Q: A phenylalanine sits on a helix beside a β-strand in this target, a DUF3090 domain-containing protein from Actinomycetota.

The target sequence: MSQNLHFREVQHFTTGTQGPKGQRVFYLQFGNSGELMTLKLEKMQVQALAEFLDQLLEEVEPINYDDVPIALELIDPIDPEWSVSSIGVAFEERTSEFVIVVEEQSDESDPGVVQIHLTPGQVKAFVSRAVDVVKAGRPPCIYCGEPLNYSDGWCPCSN

The starting minibinder, 64 residues long: NLPPGIRGLRIIIVLEDGAIRLRVYDVRRDRYYVFEARDLEEAIRIVRLVLRYGPARAEEIVRQ

This is the structural model for those sequences.
Amino acid sequence: MSQNLHFREVQHFTTGTQGPKGQRVFYLQFGNSGELMTLKLEKMQVQALAEFLDQLLEEVEPINYDDVPIALELIDPIDPEWSVSSIGVAFEERTSEFVIVVEEQSDESDPGVVQIHLTPGQVKAFVSRAVDVVKAGRPPCIYCGEPLNYSDGWCPCSN
Amino acid sequence: NLPPGIRGLRIIIVLEDGAIRLRVYDVRRDRYYVFEARDLEEAIRIVRLVLRYGPARAEEIVRQ
Repeated sequence: MSQNLHFREVQHFTTGTQGPKGQRVFYLQFGNSGELMTLKLEKMQVQALAEFLDQLLEEVEPINYDDVPIALELIDPIDPEWSVSSIGVAFEERTSEFVIVVEEQSDESDPGVVQIHLTPGQVKAFVSRAVDVVKAGRPPCIYCGEPLNYSDGWCPCSN
Repeated sequence: NLPPGIRGLRIIIVLEDGAIRLRVYDVRRDRYYVFEARDLEEAIRIVRLVLRYGPARAEEIVRQ
């Protein structure tokens, strides 16, 4: 039952959440003209992906980008195909494309694999979106308004 | 069946038991390098070393 899919000429690549406060589910969503796919993943996986892509942008691309997408909301219906176990990131120097490889969380010997080709502008937009989505899952500090970043709800502004 | 456009390095991020394992595949040499990081900050530092110096040199630096 393995799926080996390749998404090229991608028009949509984003992350987002659904669900009640404290029980939010994170998704990765992407598509081209013929297909839209949604996968379920964990907050830490979104954060790690965004951080690694941000680092790769710094190393392989100057800050000048020609095409940065702006419409990054999840597209309905949100029906995840499967849950993510691992995420690979590569940069193809010849085409200046990022390649993201996502593997299905499965007990079977033949998990699904999806490969997604992105421009630096799409990656830049995703990183910014992912930071916002991760922050929105934390309550704001009642004194400074910043998201609470510590496990006990402590905020540096409190002294 | 890998697409013909993938060249260079592939960095695979695996989160297990609160730790991060980085598997860096050097496509041209057909060789894996494995790094373990205690947290995301350390993992990013390792990625930076791999990108700047290559995986073999990064392995030497991290081992020190």

How are its mutants judged?

A: Each is compared with the reference, the best design so far. All structures and binding effects here are computed, not measured.

Q: Evaluate the effect of R52→Y, in the binder's helix, on affinity.

A: No discernible effect is predicted. Neither the start nor the mutant docks convincingly, so there are no reliable contacts to compare.

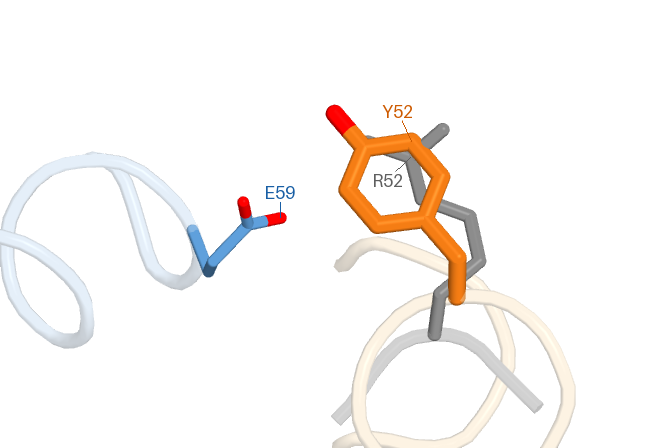
R52→Y near target E59, with the old side chain gray, the new one orange and target residues blue. The close-ups each come from a single predicted structure, whose polar contacts are dashed; the text follows the consensus of the predictions, so the two can differ.

Q: Would P3→Y, in a binder loop, be a gain or a loss?

A: Neither, as modelled. Trading rigid proline for an aromatic ring leaves the binder's placement uncertain.

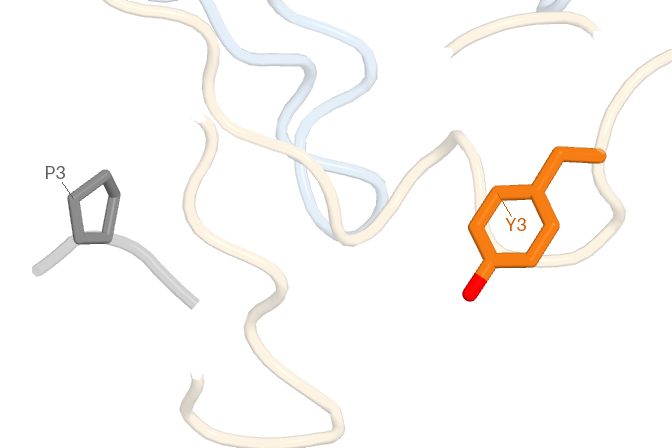
P3→Y, with the old binder laid onto the new pose and no target residue near enough to draw.

Q: Is binding enhanced by I12→V, in the binder's first strand?

A: No, predicted binding is essentially unaltered. With one methyl group fewer, the binder still finds no definite position.

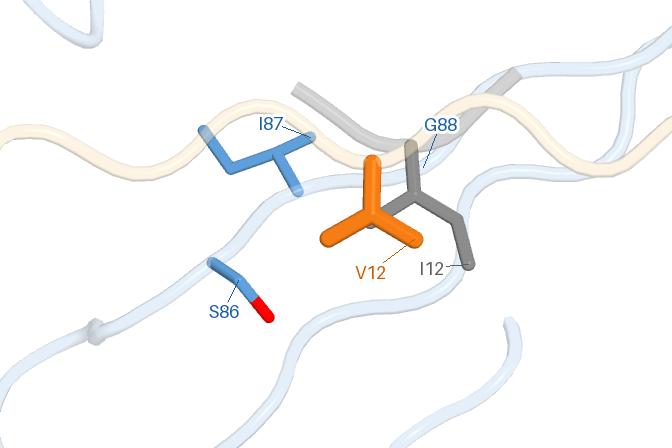
I12→V with target S86, I87 and G88.

Q: I'm thinking about I13→V next door. Worth it?

A: Not for binding; no change is expected. Docking stays unresolved, and the start remains the reference.

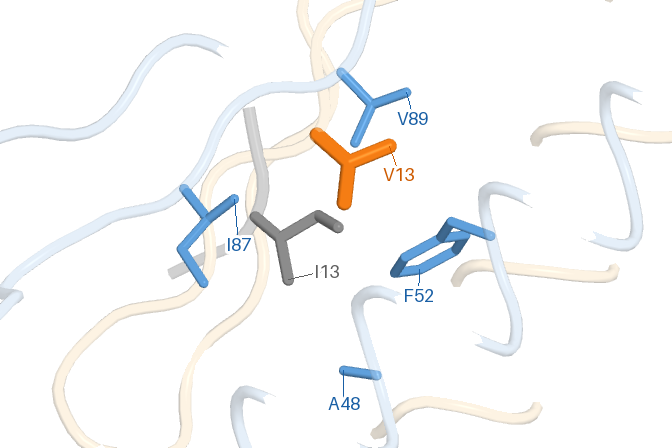
I13→V with target A48, F52, I87 and V89.

Q: If R10→F went into that strand, would the complex be more or less stable?

A: More stable, by prediction. The binder now settles into place, with F10 against target V101. An aromatic ring plausibly suits that nonpolar surface better than charged arginine. This becomes the reference.

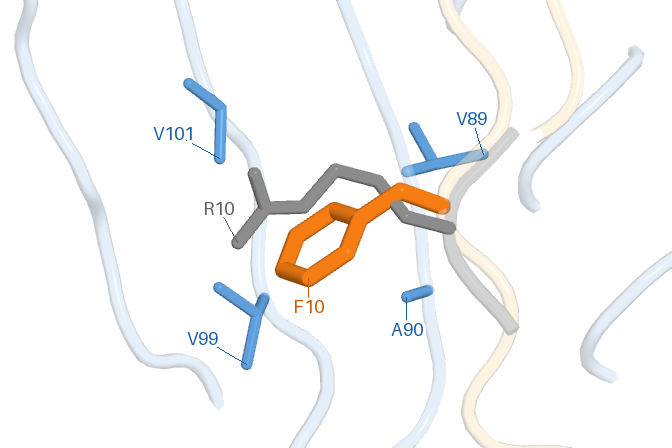
R10→F with target V89, A90, V99 and V101.

Q: What does I13→E do to affinity?

A: Predicted affinity increases, and the mutation is kept. I13 lay against target F52 and made a backbone hydrogen bond with target I87, whereas E13 only grazes target S85. Binder I20 also leaves target M44. These losses don't explain the gain, though a charge that resists burial might favor a different strand alignment.

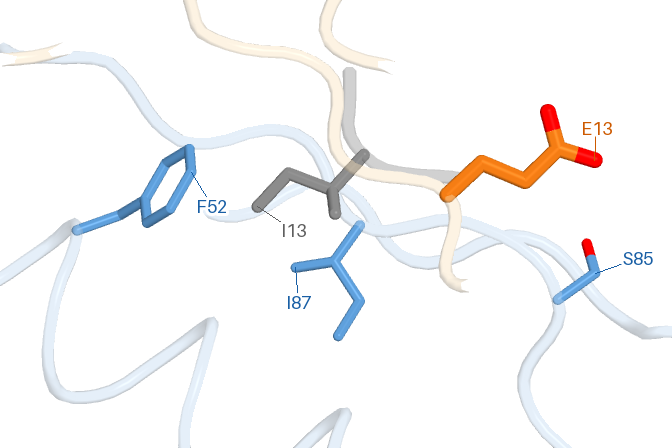
I13→E with target F52, S85 and I87.

Q: Would I44→Y, in the binder's helix, be a gain or a loss?

A: A predicted loss. I44 touches target E51, F52 and Q55, and tyrosine drops Q55. Binder L51 gains target L56, but binder F10 leaves target F52, and binder R48 loses its packing and hydrogen bond with target Q55. The ring may be too bulky between the helices.

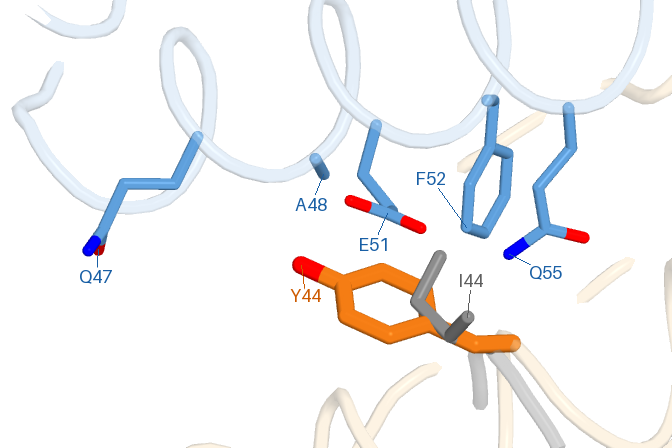
I44→Y with target E51, F52 and Q55.

Q: Does L51→K, further along that helix, enhance binding?

A: No, modelled binding is diminished. Leucine rests against target Q55 and E59. Lysine keeps only E59, and binder V47 and R48 stop packing against Q55. Nonpolar shape seems more useful here than a charge opposite the glutamate.

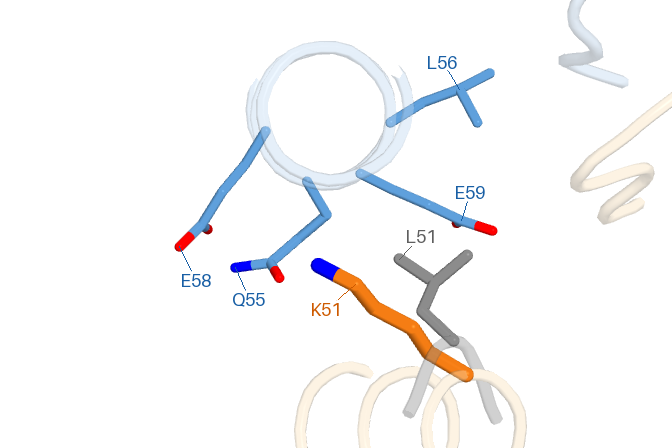
L51→K with target Q55, L56, E58 and E59.

Q: How about L40→F, earlier in the helix? Worth it?

A: Probably not; binding is predicted to fall. L40 meets target M44, Q47 and A48. Phenylalanine exchanges M44 for target E51, while binder F10 loses target F52, suggesting that the larger ring disturbs the fit.

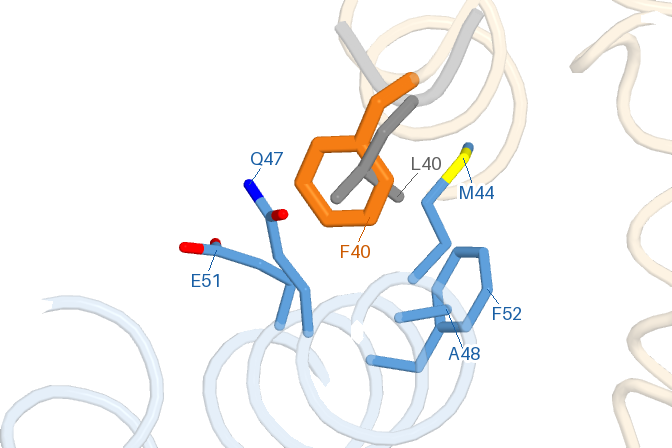
L40→F with target M44, Q47, A48 and E51.

Q: With L40→S instead, would the complex be more or less stable?

A: Far less stable, as computed. Serine retains only target M44, and the binder shifts. Its E13 reaches target S86, but its G5 loses a backbone hydrogen bond with target E93, its R7 a salt bridge with target E59, and its V47 contact with target Q55. Leucine probably provides an anchor that small, polar serine cannot. L40 stays.

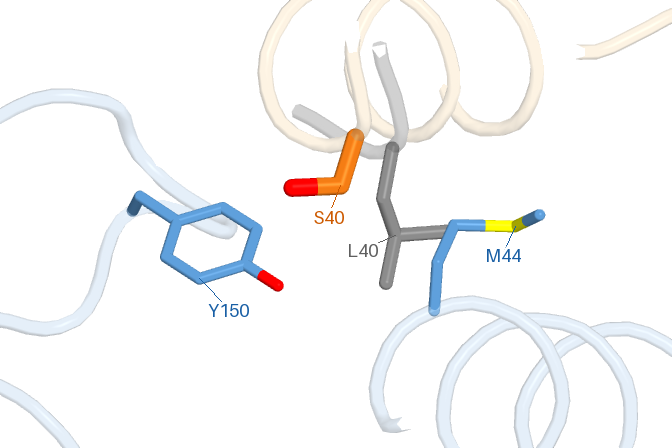
L40→S with target M44 and Y150, the old binder laid onto the new pose.

Q: Evaluate V14→Q in the first strand together with I44→V in the helix.

A: Predicted affinity decreases. V14 touches target M44 and Q45, but glutamine reaches only M44. Binder V44 keeps isoleucine's partners, target E51, F52 and Q55. Binder I12 gains target A48, and target M44 gains binder I20 while losing binder L40. Neither mutation can be blamed alone, and neither is kept.

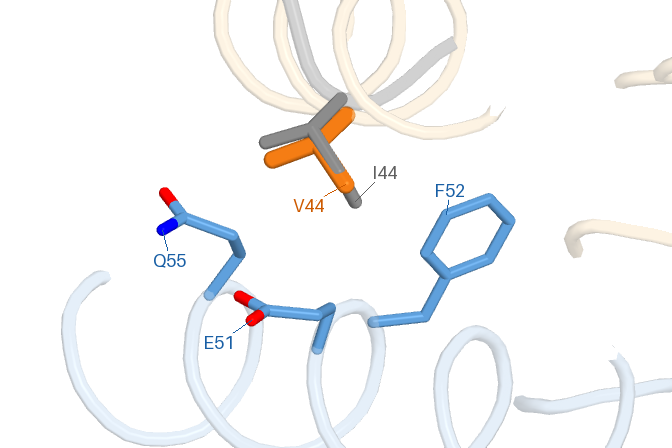
I44→V with target E51, F52 and Q55.

Q: Would L9→W in the strand, plus V47→L in the helix, be a gain or a loss?

A: A predicted gain, and both enter the reference. L9 touched target A90, while W9 spreads across target V89, A90 and V101. L47 keeps valine's partners, target F52 and Q55. The broad indole plausibly suits the nonpolar sheet face, but the two contributions aren't separated.

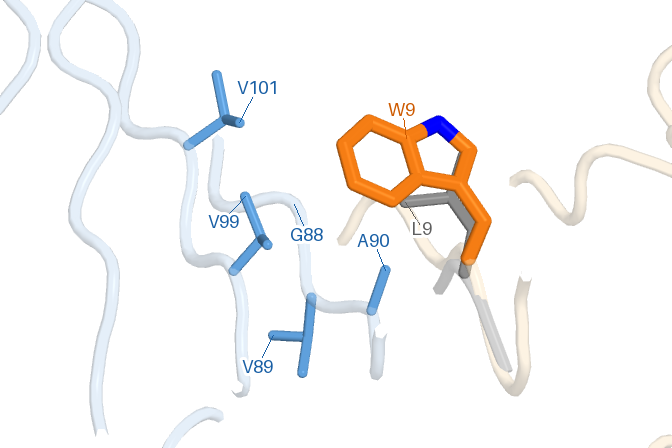
L9→W with target V89, A90, V99 and V101.

Q: Is binding enhanced by V14→Y?

A: No, it is predicted to be greatly diminished. Valine fits against target M44 and Q45, whereas the mutant has no dependable docking position. There may be too little room for a ring.

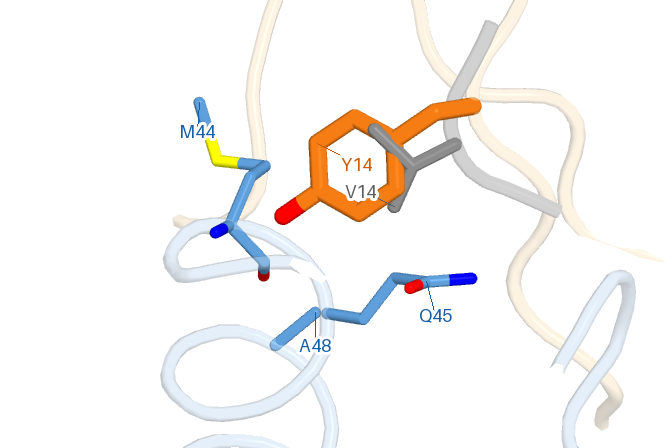
V14→Y laid onto the earlier design's pose, with target M44, Q45 and A48.

Q: I'm considering I12→D. Worth it?

A: Probably not; predicted binding falls sharply. I12 lies against target F52 and forms a backbone hydrogen bond with target I87. With aspartate, docking becomes uncertain, probably because burying a charge is costly. The earlier I12→V was conservative and had no settled interface to disrupt. Notice that I12 holds the contacts I13 once had, which suggests the strand has slipped by one residue.

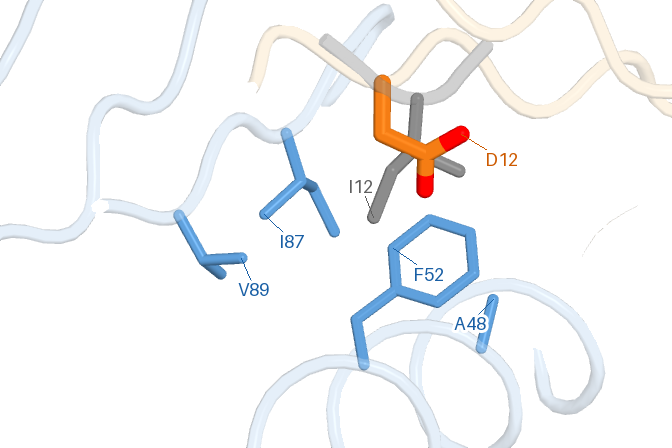
I12→D with target A48, F52, I87 and V89.

Q: If L51→I went in, would the complex be more or less stable?

A: Less stable, as modelled. Isoleucine keeps target E59 and adds Q55, but binder R48 loses its hydrogen bond to that glutamine, and binder A43 leaves target F52. Branching nearer the backbone may unsettle the helix packing. The reference stands.

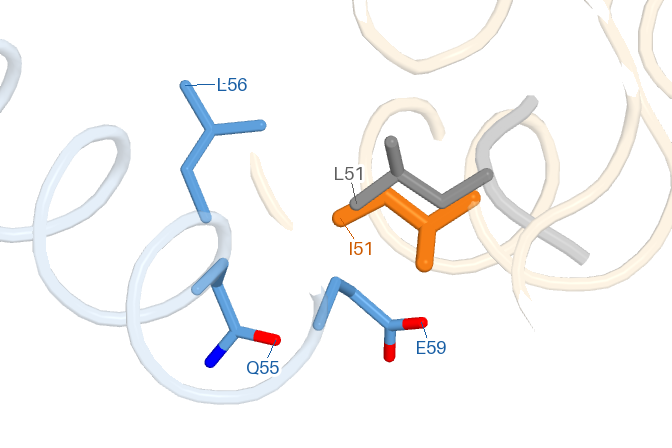
L51→I with target Q55, L56 and E59.

Q: Evaluate the effect of G8→Y, in the first strand.

A: Predicted affinity increases greatly, making this the reference. Glycine only brushed target L56, V89 and A90, and tyrosine merely skims the latter two, so its own contacts don't explain the gain. Elsewhere, binder I6 gains target A90, binder W9 target V99, and binder L51 target L56. Replacing flexible glycine may steady the strand and seat its neighbors.

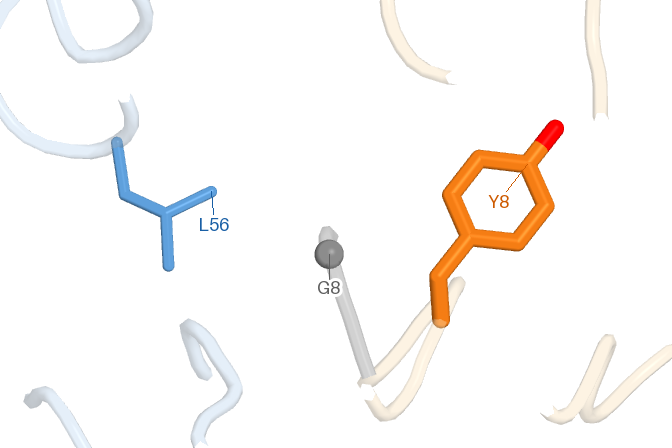
G8→Y with target L56.

Q: Would L47→T be a gain or a loss?

A: Neither, by prediction. Threonine keeps target F52 but gives up Q55, and binder F10 stops packing against target V89. The position seems to tolerate a smaller, more polar residue. The reference retains leucine.

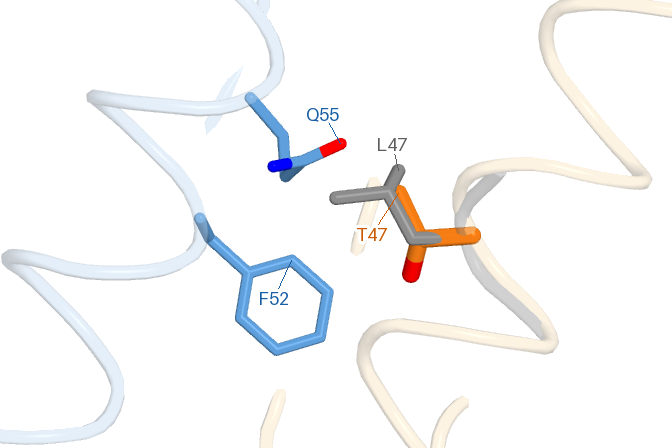
L47→T with target F52 and Q55.

Q: Does R7→M, in the loop before the strand, enhance binding?

A: No, expected binding is essentially unaltered. Either side chain makes only glancing contact with target E93, so the charge appears dispensable in this reference. R7 stays.

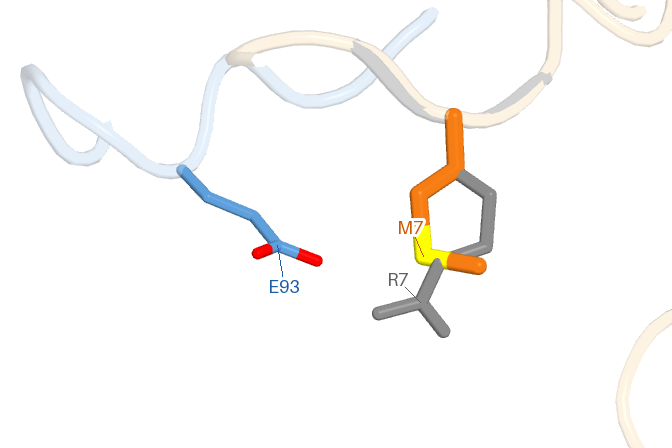
R7→M with target E93.

Q: Which design is best overall?

A: The one carrying G8→Y, L9→W, R10→F, I13→E and V47→L. It is predicted to bind far better than the start, with a confidently modelled interface.

Its sequence: NLPPGIRYWFIIEVLEDGAIRLRVYDVRRDRYYVFEARDLEEAIRILRLVLRYGPARAEEIVRQ

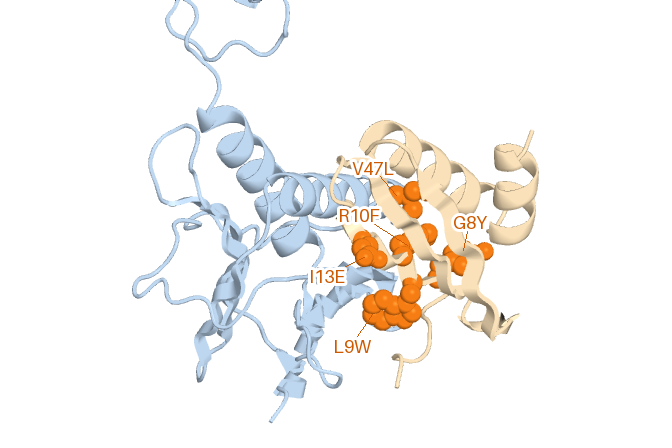
The final complex, with the target pale blue, the binder pale orange and side chains that differ from the start as orange spheres.

Q: So what does this target want from a binder?

A: The predictions favor a strand that pairs with the target's sheet, with backbone hydrogen bonds from binder F10 to target V89 and binder I12 to target I87, plus a loop bond from binder G5 to target E93. They favor nonpolar side chains around target F52, supplied by binder F10, I12, L22, L40, A43, I44 and L47.

On the binder's strand, the preferred pattern is aromatics at 8 and 10, a hydrophobic residue at 12, glutamate over isoleucine at 13 and compact valine at 14. W9 covers the sheet face, although its predicted benefit appears only alongside L47. On the binder's helix, leucines suit 40 and 51 and isoleucine suits 44, while R48 hydrogen-bonds to target Q55. Binder positions 7 and 47 appear more forgiving.

The predictions argue against aromatic rings at binder positions 14, 40 and 44, aspartate at 12, serine at 40, and lysine or isoleucine at 51.